The starting design is a nanobody set against a bacterial MerR family DNA-binding transcriptional regulator. Every structure and outcome here is a prediction, and none rests on measured binding.

Target sequence: MGNDVTPLTLGNYLTVGEAAETLGVSRSTLRNWDKAGKLKPYRHPVNGYRLYSRNELETLLKVVQSTQ

Starting nanobody: QVQLQESGGGLVMTGGSLRLSCAVSGRSVDDLNMAWFRQAPGKEREFVSGMISIFDKAYSADSVKDRFTISRDKTKNTVYLQMNSLKPEDTAVYYCAAAPDVFDLLRGGSSAYSYWGQGTQVTVSS

Predicted complex (target, then binder):
């Protein structure tokens, strides 16, 4: 209801939490993938929070779904 | 820092089988998106088969998907390409390639991969 995921999460980018939900993994998994260089986020220029492109995540999921 | 070394190429008869190996050093094979590409004389390098690291998912080009299988062995830190039912049109230099970041795969084709082996020749004769 009042879940304000204001400017940091609107539009083309997702927070770590939103990206984790999209991929079906934990936030810790995403952080570990970043540390390992396996799935690198962008960084918010002011606060350094991990940001994931919605378009890139959606495209990646389509690639995965198209494989048998 | 990541180095790739292919082996296992050679001459094989039509209908035969061959297994290529790619020894990986510098990083665990589990942390890389590994792929095989090939380049026949006068043609552009083309994707053959690959793995997506974070999903542990293998995929192959339509022309080979029923005949070629990519796999890996974490203990030996090695990636394989099992090639069955070989045809003369499979004749090419085969390259092992690696990309650390899964998002790099979205660039498509060979541009997605930062590390390359030297290639191993596969020749399929009638």
């Amino acid at each position: 209801m009042g879940n304000d995921v204001t400017p940091l999460t609107l539009g083309n980018y997702l927070t770590v939490g939103e990206a984790a939900e999209t991929l079906g993994v934990s936030r810790s998994t995403l952080r570990n993938w970043d540390k390992a260089g396996k799935l690198k986020p962008y960084r918010h220029p002011v606060n350094g929070y991990r940001l994931y492109s919605r378009n890139e995540l959606e495209t990646l999921l389509k690639v995965v779904q198209s494989t048998q | 820092q990541v180095q790739l070394q292919e082996s296992g190429g050679g001459l094989v008869m039509t209908g035969g089988s061959l297994r290529l190996s790619c020894a990986v050093s510098g990083r665990s094979v589990d942390d890389l998106n590994m792929a095989w590409f090939r380049q026949a004389p006068g043609k552009e390098r083309e994707f053959v088969s690959g793995m997506i690291s974070i999903f542990d998912k293998a995929y192959s080009a339509d022309s080979v998907k029923d005949r070629f299988t990519i796999s890996r062995d974490k203990t030996k830190n090695t990636v394989y390409l099992q090639m069955n039912s070989l045809k003369p049109e499979d004749t090419a230099v085969y390259y092992c390639a690696a990309a650390p970041d899964v998002f790099d795969l979205l660039r498509g084709g060979s541009s997605a991969y930062s590390y390359w082996g030297q290639g191993t020749q596969v020749t399929v004769s009638s």

Numbering runs sequentially along each chain, not by an antibody scheme. From the binder's CDR3, Asp101 and Val102 lie along the target's Gly37–Lys40 loop, while Phe103 and Leu106 meet the helix bearing Glu56, Thr59 and Leu60. From CDR2, Ile54 rests against the target's Trp33, and Phe55 against its Leu60 and Val64. CDR1 adds a salt bridge from Asp31 to the target's Lys38 and a hydrogen bond from Arg27 to the backbone of its Ala36.

Each round is compared with the reference, the top-scoring design up to that point.

## Round 1

What do A99V, P100A and S110P do together in CDR3? The variant scores above the starting design and becomes the reference. Binder positions 99 and 110 stay off the target, and 100 still only grazes it. However, the binder's Asp101 gains a backbone-to-backbone hydrogen bond with the target's Gly37. The changes may reshape CDR3, though none can be credited individually.

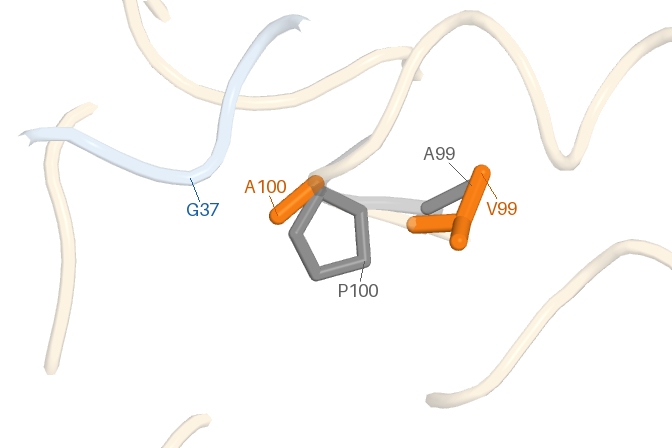
P100A and A99V are shown with the target's Gly37, with old side chains gray, new ones orange and target residues blue. Only one of the repeated predictions is pictured each time, with dashes for its possible hydrogen bonds; a bond that most other predictions lack is treated as absent in the text.

## Round 2

How does F55Y fare in CDR2? It scores below the reference and is dropped. Tyrosine keeps phenylalanine's contacts with the target's Leu60 and Val64 and adds a hydrogen bond to the backbone of its Leu23. That bond may not repay the cost of taking a hydroxyl out of water beside a hydrophobic patch.

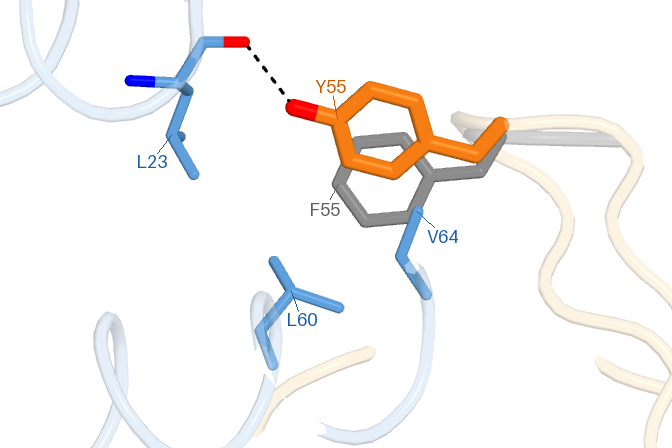
F55Y is shown with the target's Leu23, Leu60 and Val64.

## Round 3

What follows from D101N in CDR3? The variant is predicted to bind better and becomes the reference. Like aspartate, asparagine lies against the target's Lys40 and hydrogen-bonds to the backbone at Gly37 and Lys40. The binder's Ile54 and Phe103 even lose some packing, so contacts do not explain the gain. A neutral amide may be easier to bury than a carboxylate.

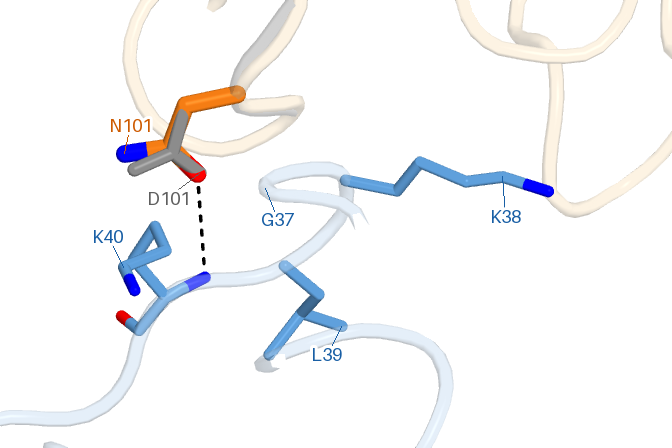
D101N is shown with the target's Gly37, Lys38, Leu39 and Lys40.

## Round 4

Does A58G in CDR2 matter? It scores far below the reference and is discarded. Neither residue holds a lasting contact with the target, so the cause is unclear. Glycine's flexibility may unsettle this stretch of the binder.

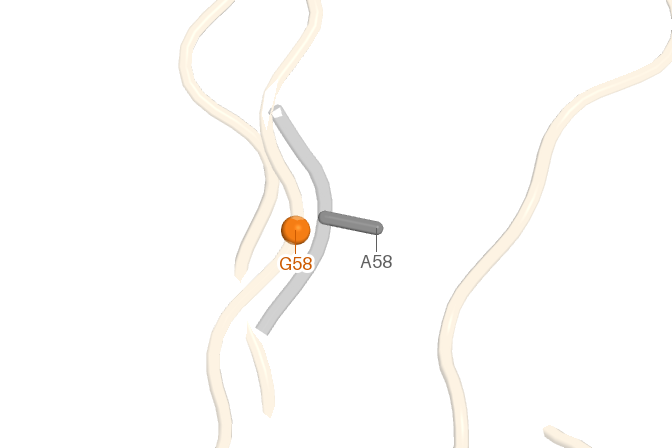
A58G is shown, with no target residue close enough to draw.

## Round 5

Where does G109R in CDR3 leave the design? It scores above the reference and takes its place. Neither glycine nor arginine engages the target, but other contacts shift. The binder's Ile52 now meets the target's Leu60 and Val63, and Phe55 reaches the target's Trp33. Meanwhile, the binder's Arg27 loses its hydrogen bond, and Asp31 and Leu106 lose some packing. The benefit seems indirect, perhaps a closer seating of CDR2.

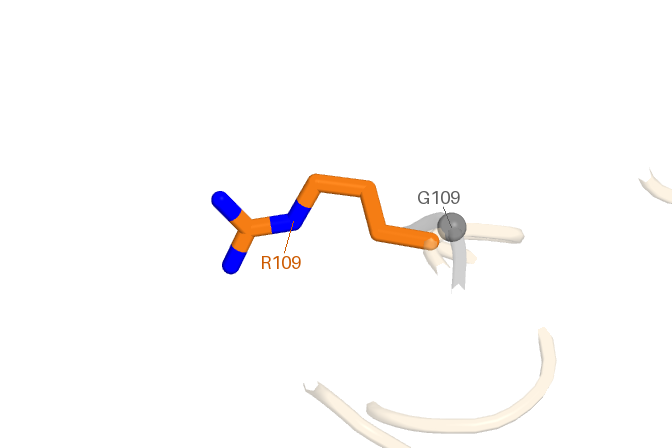
G109R is shown with the old binder laid onto the new pose and no target residue close enough to draw.

## Round 6

What happens with L106Y in CDR3? The variant is predicted to bind far worse and is set aside. Leucine sits against the target's Thr59, Leu60 and Val63, whereas tyrosine finds no stable contact. The binder's Lys57 and Ser60 also lose their hydrogen bonds to the target's Ser66 and Gln68. The ring is probably too bulky for this spot on the helix.

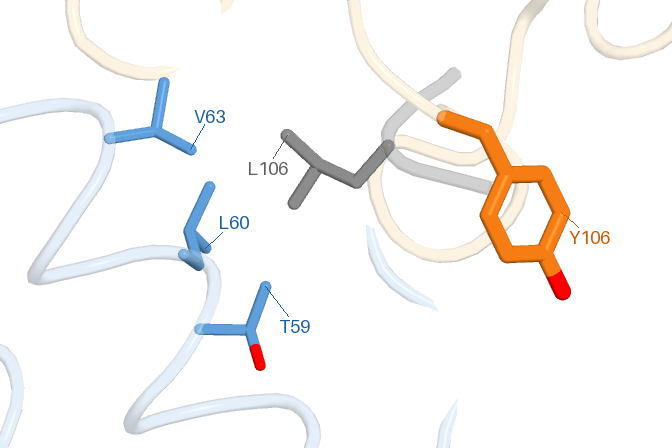
L106Y is shown with the target's Thr59, Leu60 and Val63.

## Round 7

How do D31P, Y59W and L106V, one in each CDR, fare together? They score far below the reference and are not kept. Proline gives up the salt bridge to the target's Lys38, tryptophan touches the target's Val63 as tyrosine did, and the shorter valine misses the target's Leu60. Hydrogen bonds to the target's Gly37, Ser66 and Gln68 also disappear. No single change can be blamed.

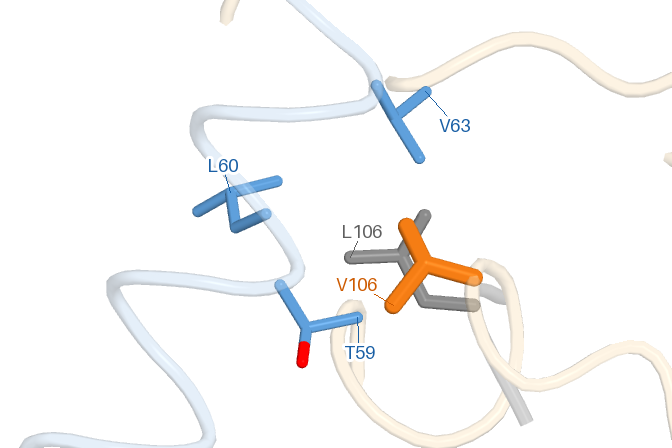
L106V is shown with the target's Thr59, Leu60 and Val63.

## Round 8

What comes of A100K, F103L and R107K in CDR3? The variant scores about level with the reference, which stays. Where alanine only brushed the target, Lys100 touches its Gly37 and hydrogen-bonds to the backbone of its Ala36. Against that, Leu103 loses phenylalanine's contacts with the target's Leu57 and Leu60, and Lys107 loses arginine's salt bridge to the target's Glu56. Gains and losses may cancel.

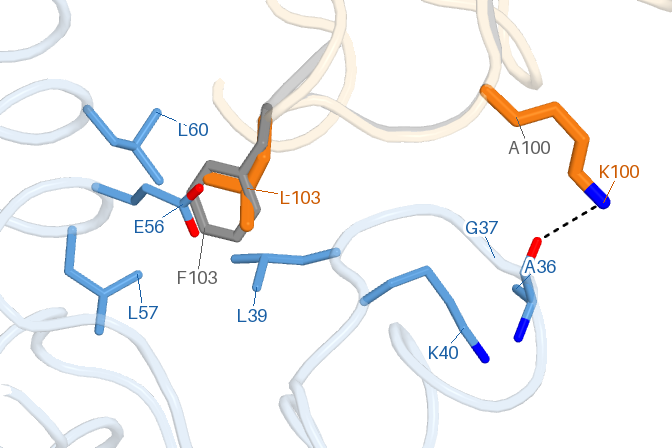
F103L and A100K are shown with the target's Ala36, Gly37, Leu39, Lys40, Glu56, Leu57 and Leu60.

## Round 9

What is the effect of V102N in CDR3? It is predicted to bind far worse and is dropped. Valine pairs its backbone with the target's Lys38 and lays its side chain against the target's Leu39. With asparagine, the binder cannot be placed reliably. A polar amide probably suits that leucine poorly.

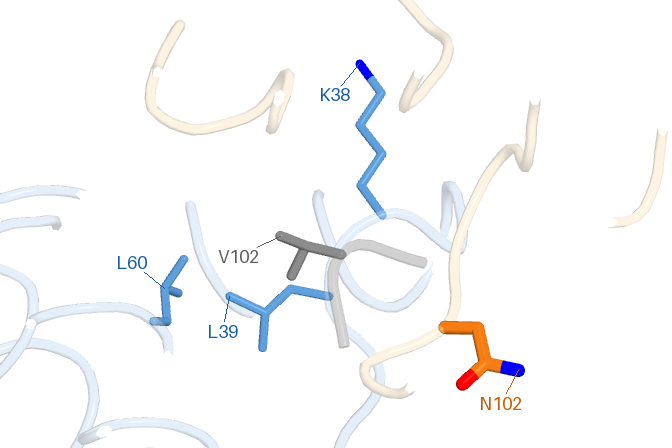
V102N, laid onto the earlier design's pose, is shown with the target's Lys38, Leu39 and Leu60.

## Round 10

How does the design respond to I54W in CDR2? It scores far below the reference, which stands. Tryptophan keeps isoleucine's contacts with the target's Trp33 and Lys38 and adds Leu39. But the binder's Asp31 loses its salt bridge, and its Ile52 and Phe55 lose contact with the target's Leu60 and Trp33, respectively. The large ring seems to displace its neighbors.

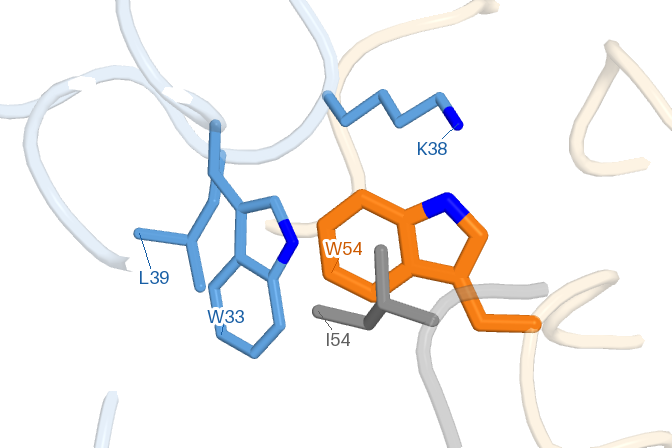
I54W is shown with the target's Trp33, Lys38 and Leu39.

## Round 11

What about K57V in CDR2 with A100P and F103L in CDR3? The combination scores below the reference and is left behind. Val57 touches the target's Val64 and Thr67 but lacks lysine's contact with Val63 and hydrogen bond to Ser66. Pro100, like alanine, only skims the target, and Leu103 again misses the target's Leu57 and Leu60. The binder's Ser60 and Leu106 lose contacts too, so the cost may be shared.

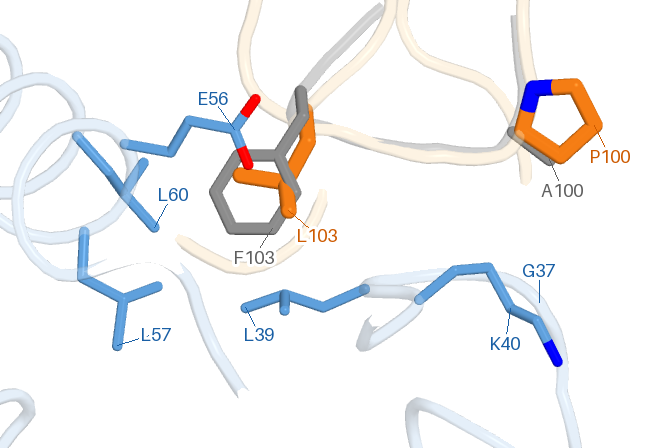
F103L and A100P are shown with the target's Gly37, Leu39, Lys40, Glu56, Leu57 and Leu60.

## Round 12

Where does I54S in CDR2 land? It is predicted to bind worse and is not carried forward. Serine still touches the target's Trp33 but no longer its Lys38, and the binder's Ser60 loses its bond to the target's Gln68. With tryptophan also scoring lower, the site appears to favor a medium-sized hydrophobic side chain.

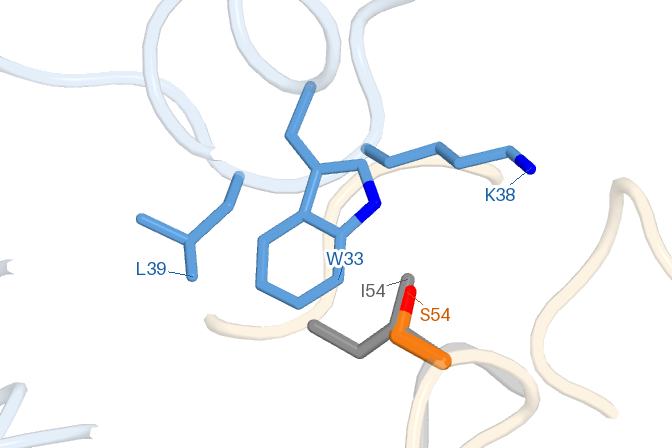
I54S is shown with the target's Trp33, Lys38 and Leu39.

## Round 13

How do F55L in CDR2 and N101G and L106V in CDR3 combine? The variant scores far below the reference and is discarded. Its placement is too uncertain to read contacts from. All three changes shrink binder residues that touched the target, at Trp33, the Gly37–Lys40 loop and the helix around Leu60, but their effects cannot be separated.

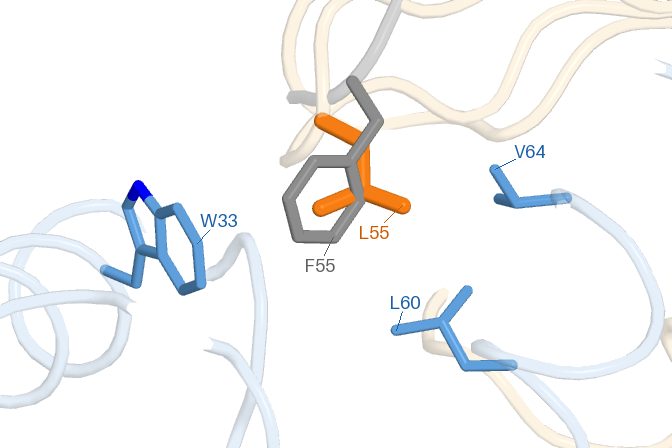
F55L is shown with the target's Trp33, Leu60 and Val64.

## Round 14

What does F103L do alone? It scores below the reference and is dropped. Leucine keeps the target's Leu39 and Glu56 but loses its Leu57 and Leu60, suggesting that the broad ring is needed to span loop and helix. The accompanying changes in round 8 may therefore have offset a real cost.

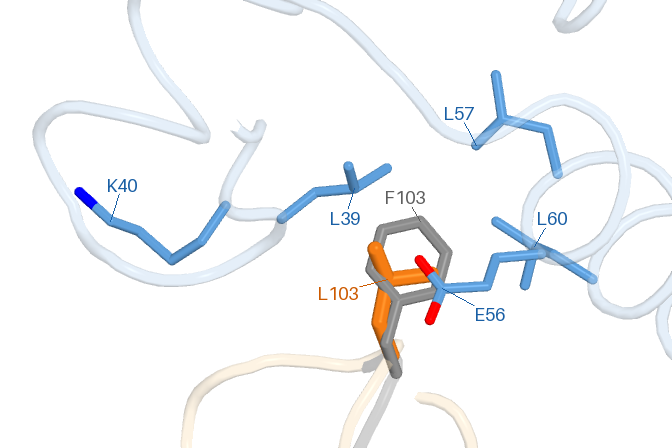
F103L is shown with the target's Leu39, Lys40, Glu56, Leu57 and Leu60.

## Round 15

What results from K57S in CDR2 with V102M and F103H in CDR3? The variant is predicted to bind far worse, and the reference stays. No dependable arrangement of the complex emerges. Serine lacks lysine's reach, methionine is longer than valine, and histidine brings polarity to a site lined by target leucines. Any of these could contribute.

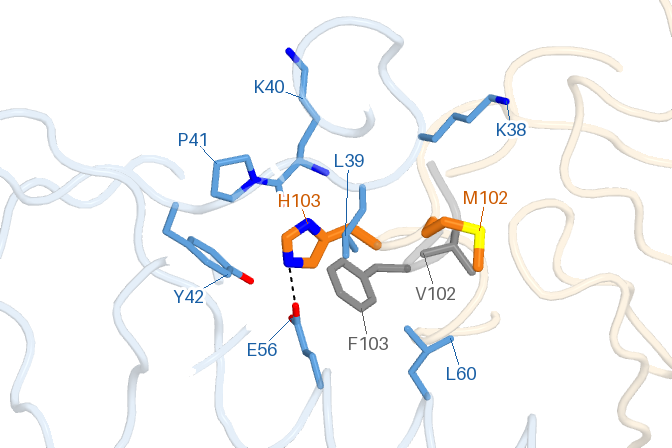
F103H and V102M are shown with the target's Lys38, Leu39, Lys40, Pro41, Tyr42, Glu56 and Leu60.

## Round 16

How does I54P in CDR2 compare? It scores far below the reference and is set aside. Like serine, proline keeps the target's Trp33 and loses its Lys38. The binder's Asn101 also loses its hydrogen bond to the target's Lys40. Beyond being smaller than isoleucine, proline may distort the CDR2 backbone.

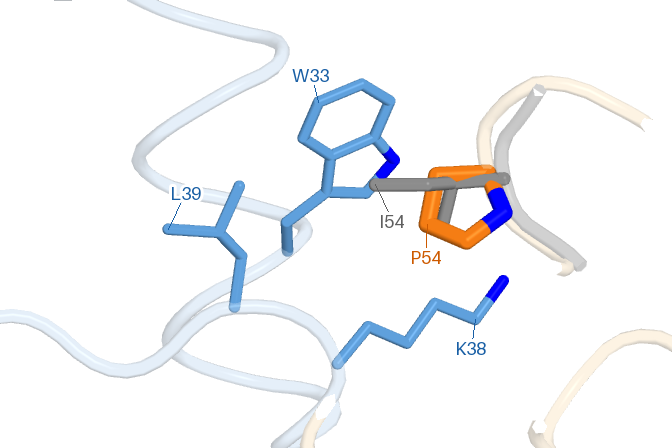
I54P is shown with the target's Trp33, Lys38 and Leu39.

## Round 17

What does N101L bring to CDR3? It is predicted to bind far worse and is not kept. Asparagine hydrogen-bonds along the target's loop, whereas the leucine variant has no trustworthy docking position. Leucine is similar in size, but its side chain cannot hydrogen-bond. Since aspartate also made these bonds, polarity seems to matter here.

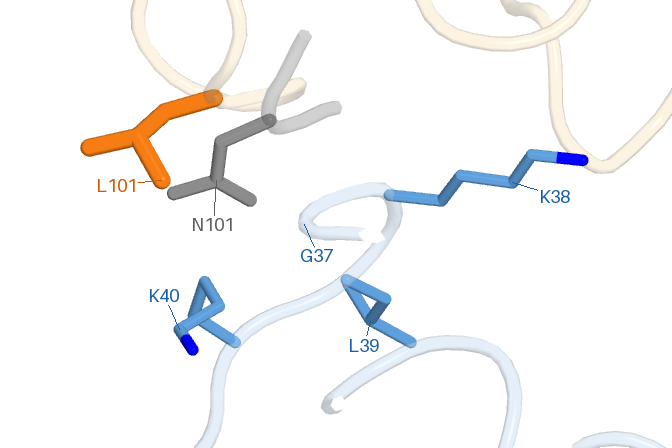
N101L is shown with the target's Gly37, Lys38, Leu39 and Lys40.

## Round 18

How does the design fare with D30N in CDR1 and F103I and R107Y in CDR3? It scores far below the reference, which is retained. Asn30 only brushes the target's Lys38, and Ile103 misses the target's Leu57 and Leu60. Tyr107 replaces the salt bridge to the target's Glu56 with a hydrogen bond and packing. The binder's Ile52 and Phe55 also lose hydrophobic contacts. These losses may add up, but no change is isolated.

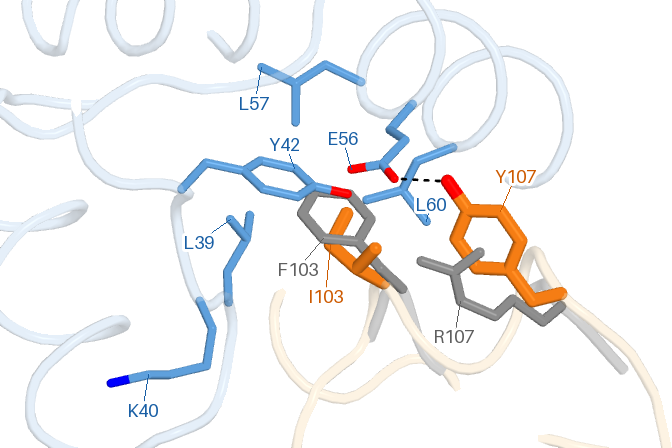
F103I and R107Y are shown with the target's Leu39, Lys40, Tyr42, Glu56, Leu57 and Leu60.

## What the predictions favor

The best design is the round 5 variant, carrying A99V, P100A, D101N, G109R and S110P. It scores far above the starting design, and its interface is predicted with confidence.

Final nanobody: QVQLQESGGGLVMTGGSLRLSCAVSGRSVDDLNMAWFRQAPGKEREFVSGMISIFDKAYSADSVKDRFTISRDKTKNTVYLQMNSLKPEDTAVYYCAAVANVFDLLRGRPSAYSYWGQGTQVTVSS

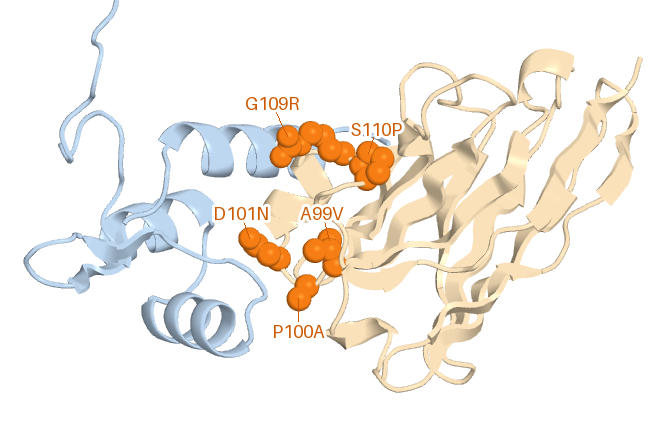
The final complex is shown with the target pale blue, the binder pale orange and side chains that differ from the start as orange spheres.

Along the target's Gly37–Lys40 loop, the predictions favor backbone pairing, with a neutral polar asparagine at binder position 101 and a small hydrophobic valine at 102. Against the target's Trp33, Leu39 and helix from Leu57 to Val64, they favor closely fitted hydrophobic side chains: Ile54, Phe55, Phe103 and Leu106, supported by Ile52 and Tyr59.

Around that core, the binder's Asp31 and Arg107 form salt bridges with the target's Lys38 and Glu56, and its Lys57 and Ser60 hydrogen-bond to the target's tail, though none was changed alone. Away from the contacts, arginine is favored over glycine at binder position 109.

The predictions argue against bulky rings at binder positions 54 and 106, serine or proline at 54, tyrosine at 55, glycine at 58, leucine at 101 or 103, and asparagine at 102.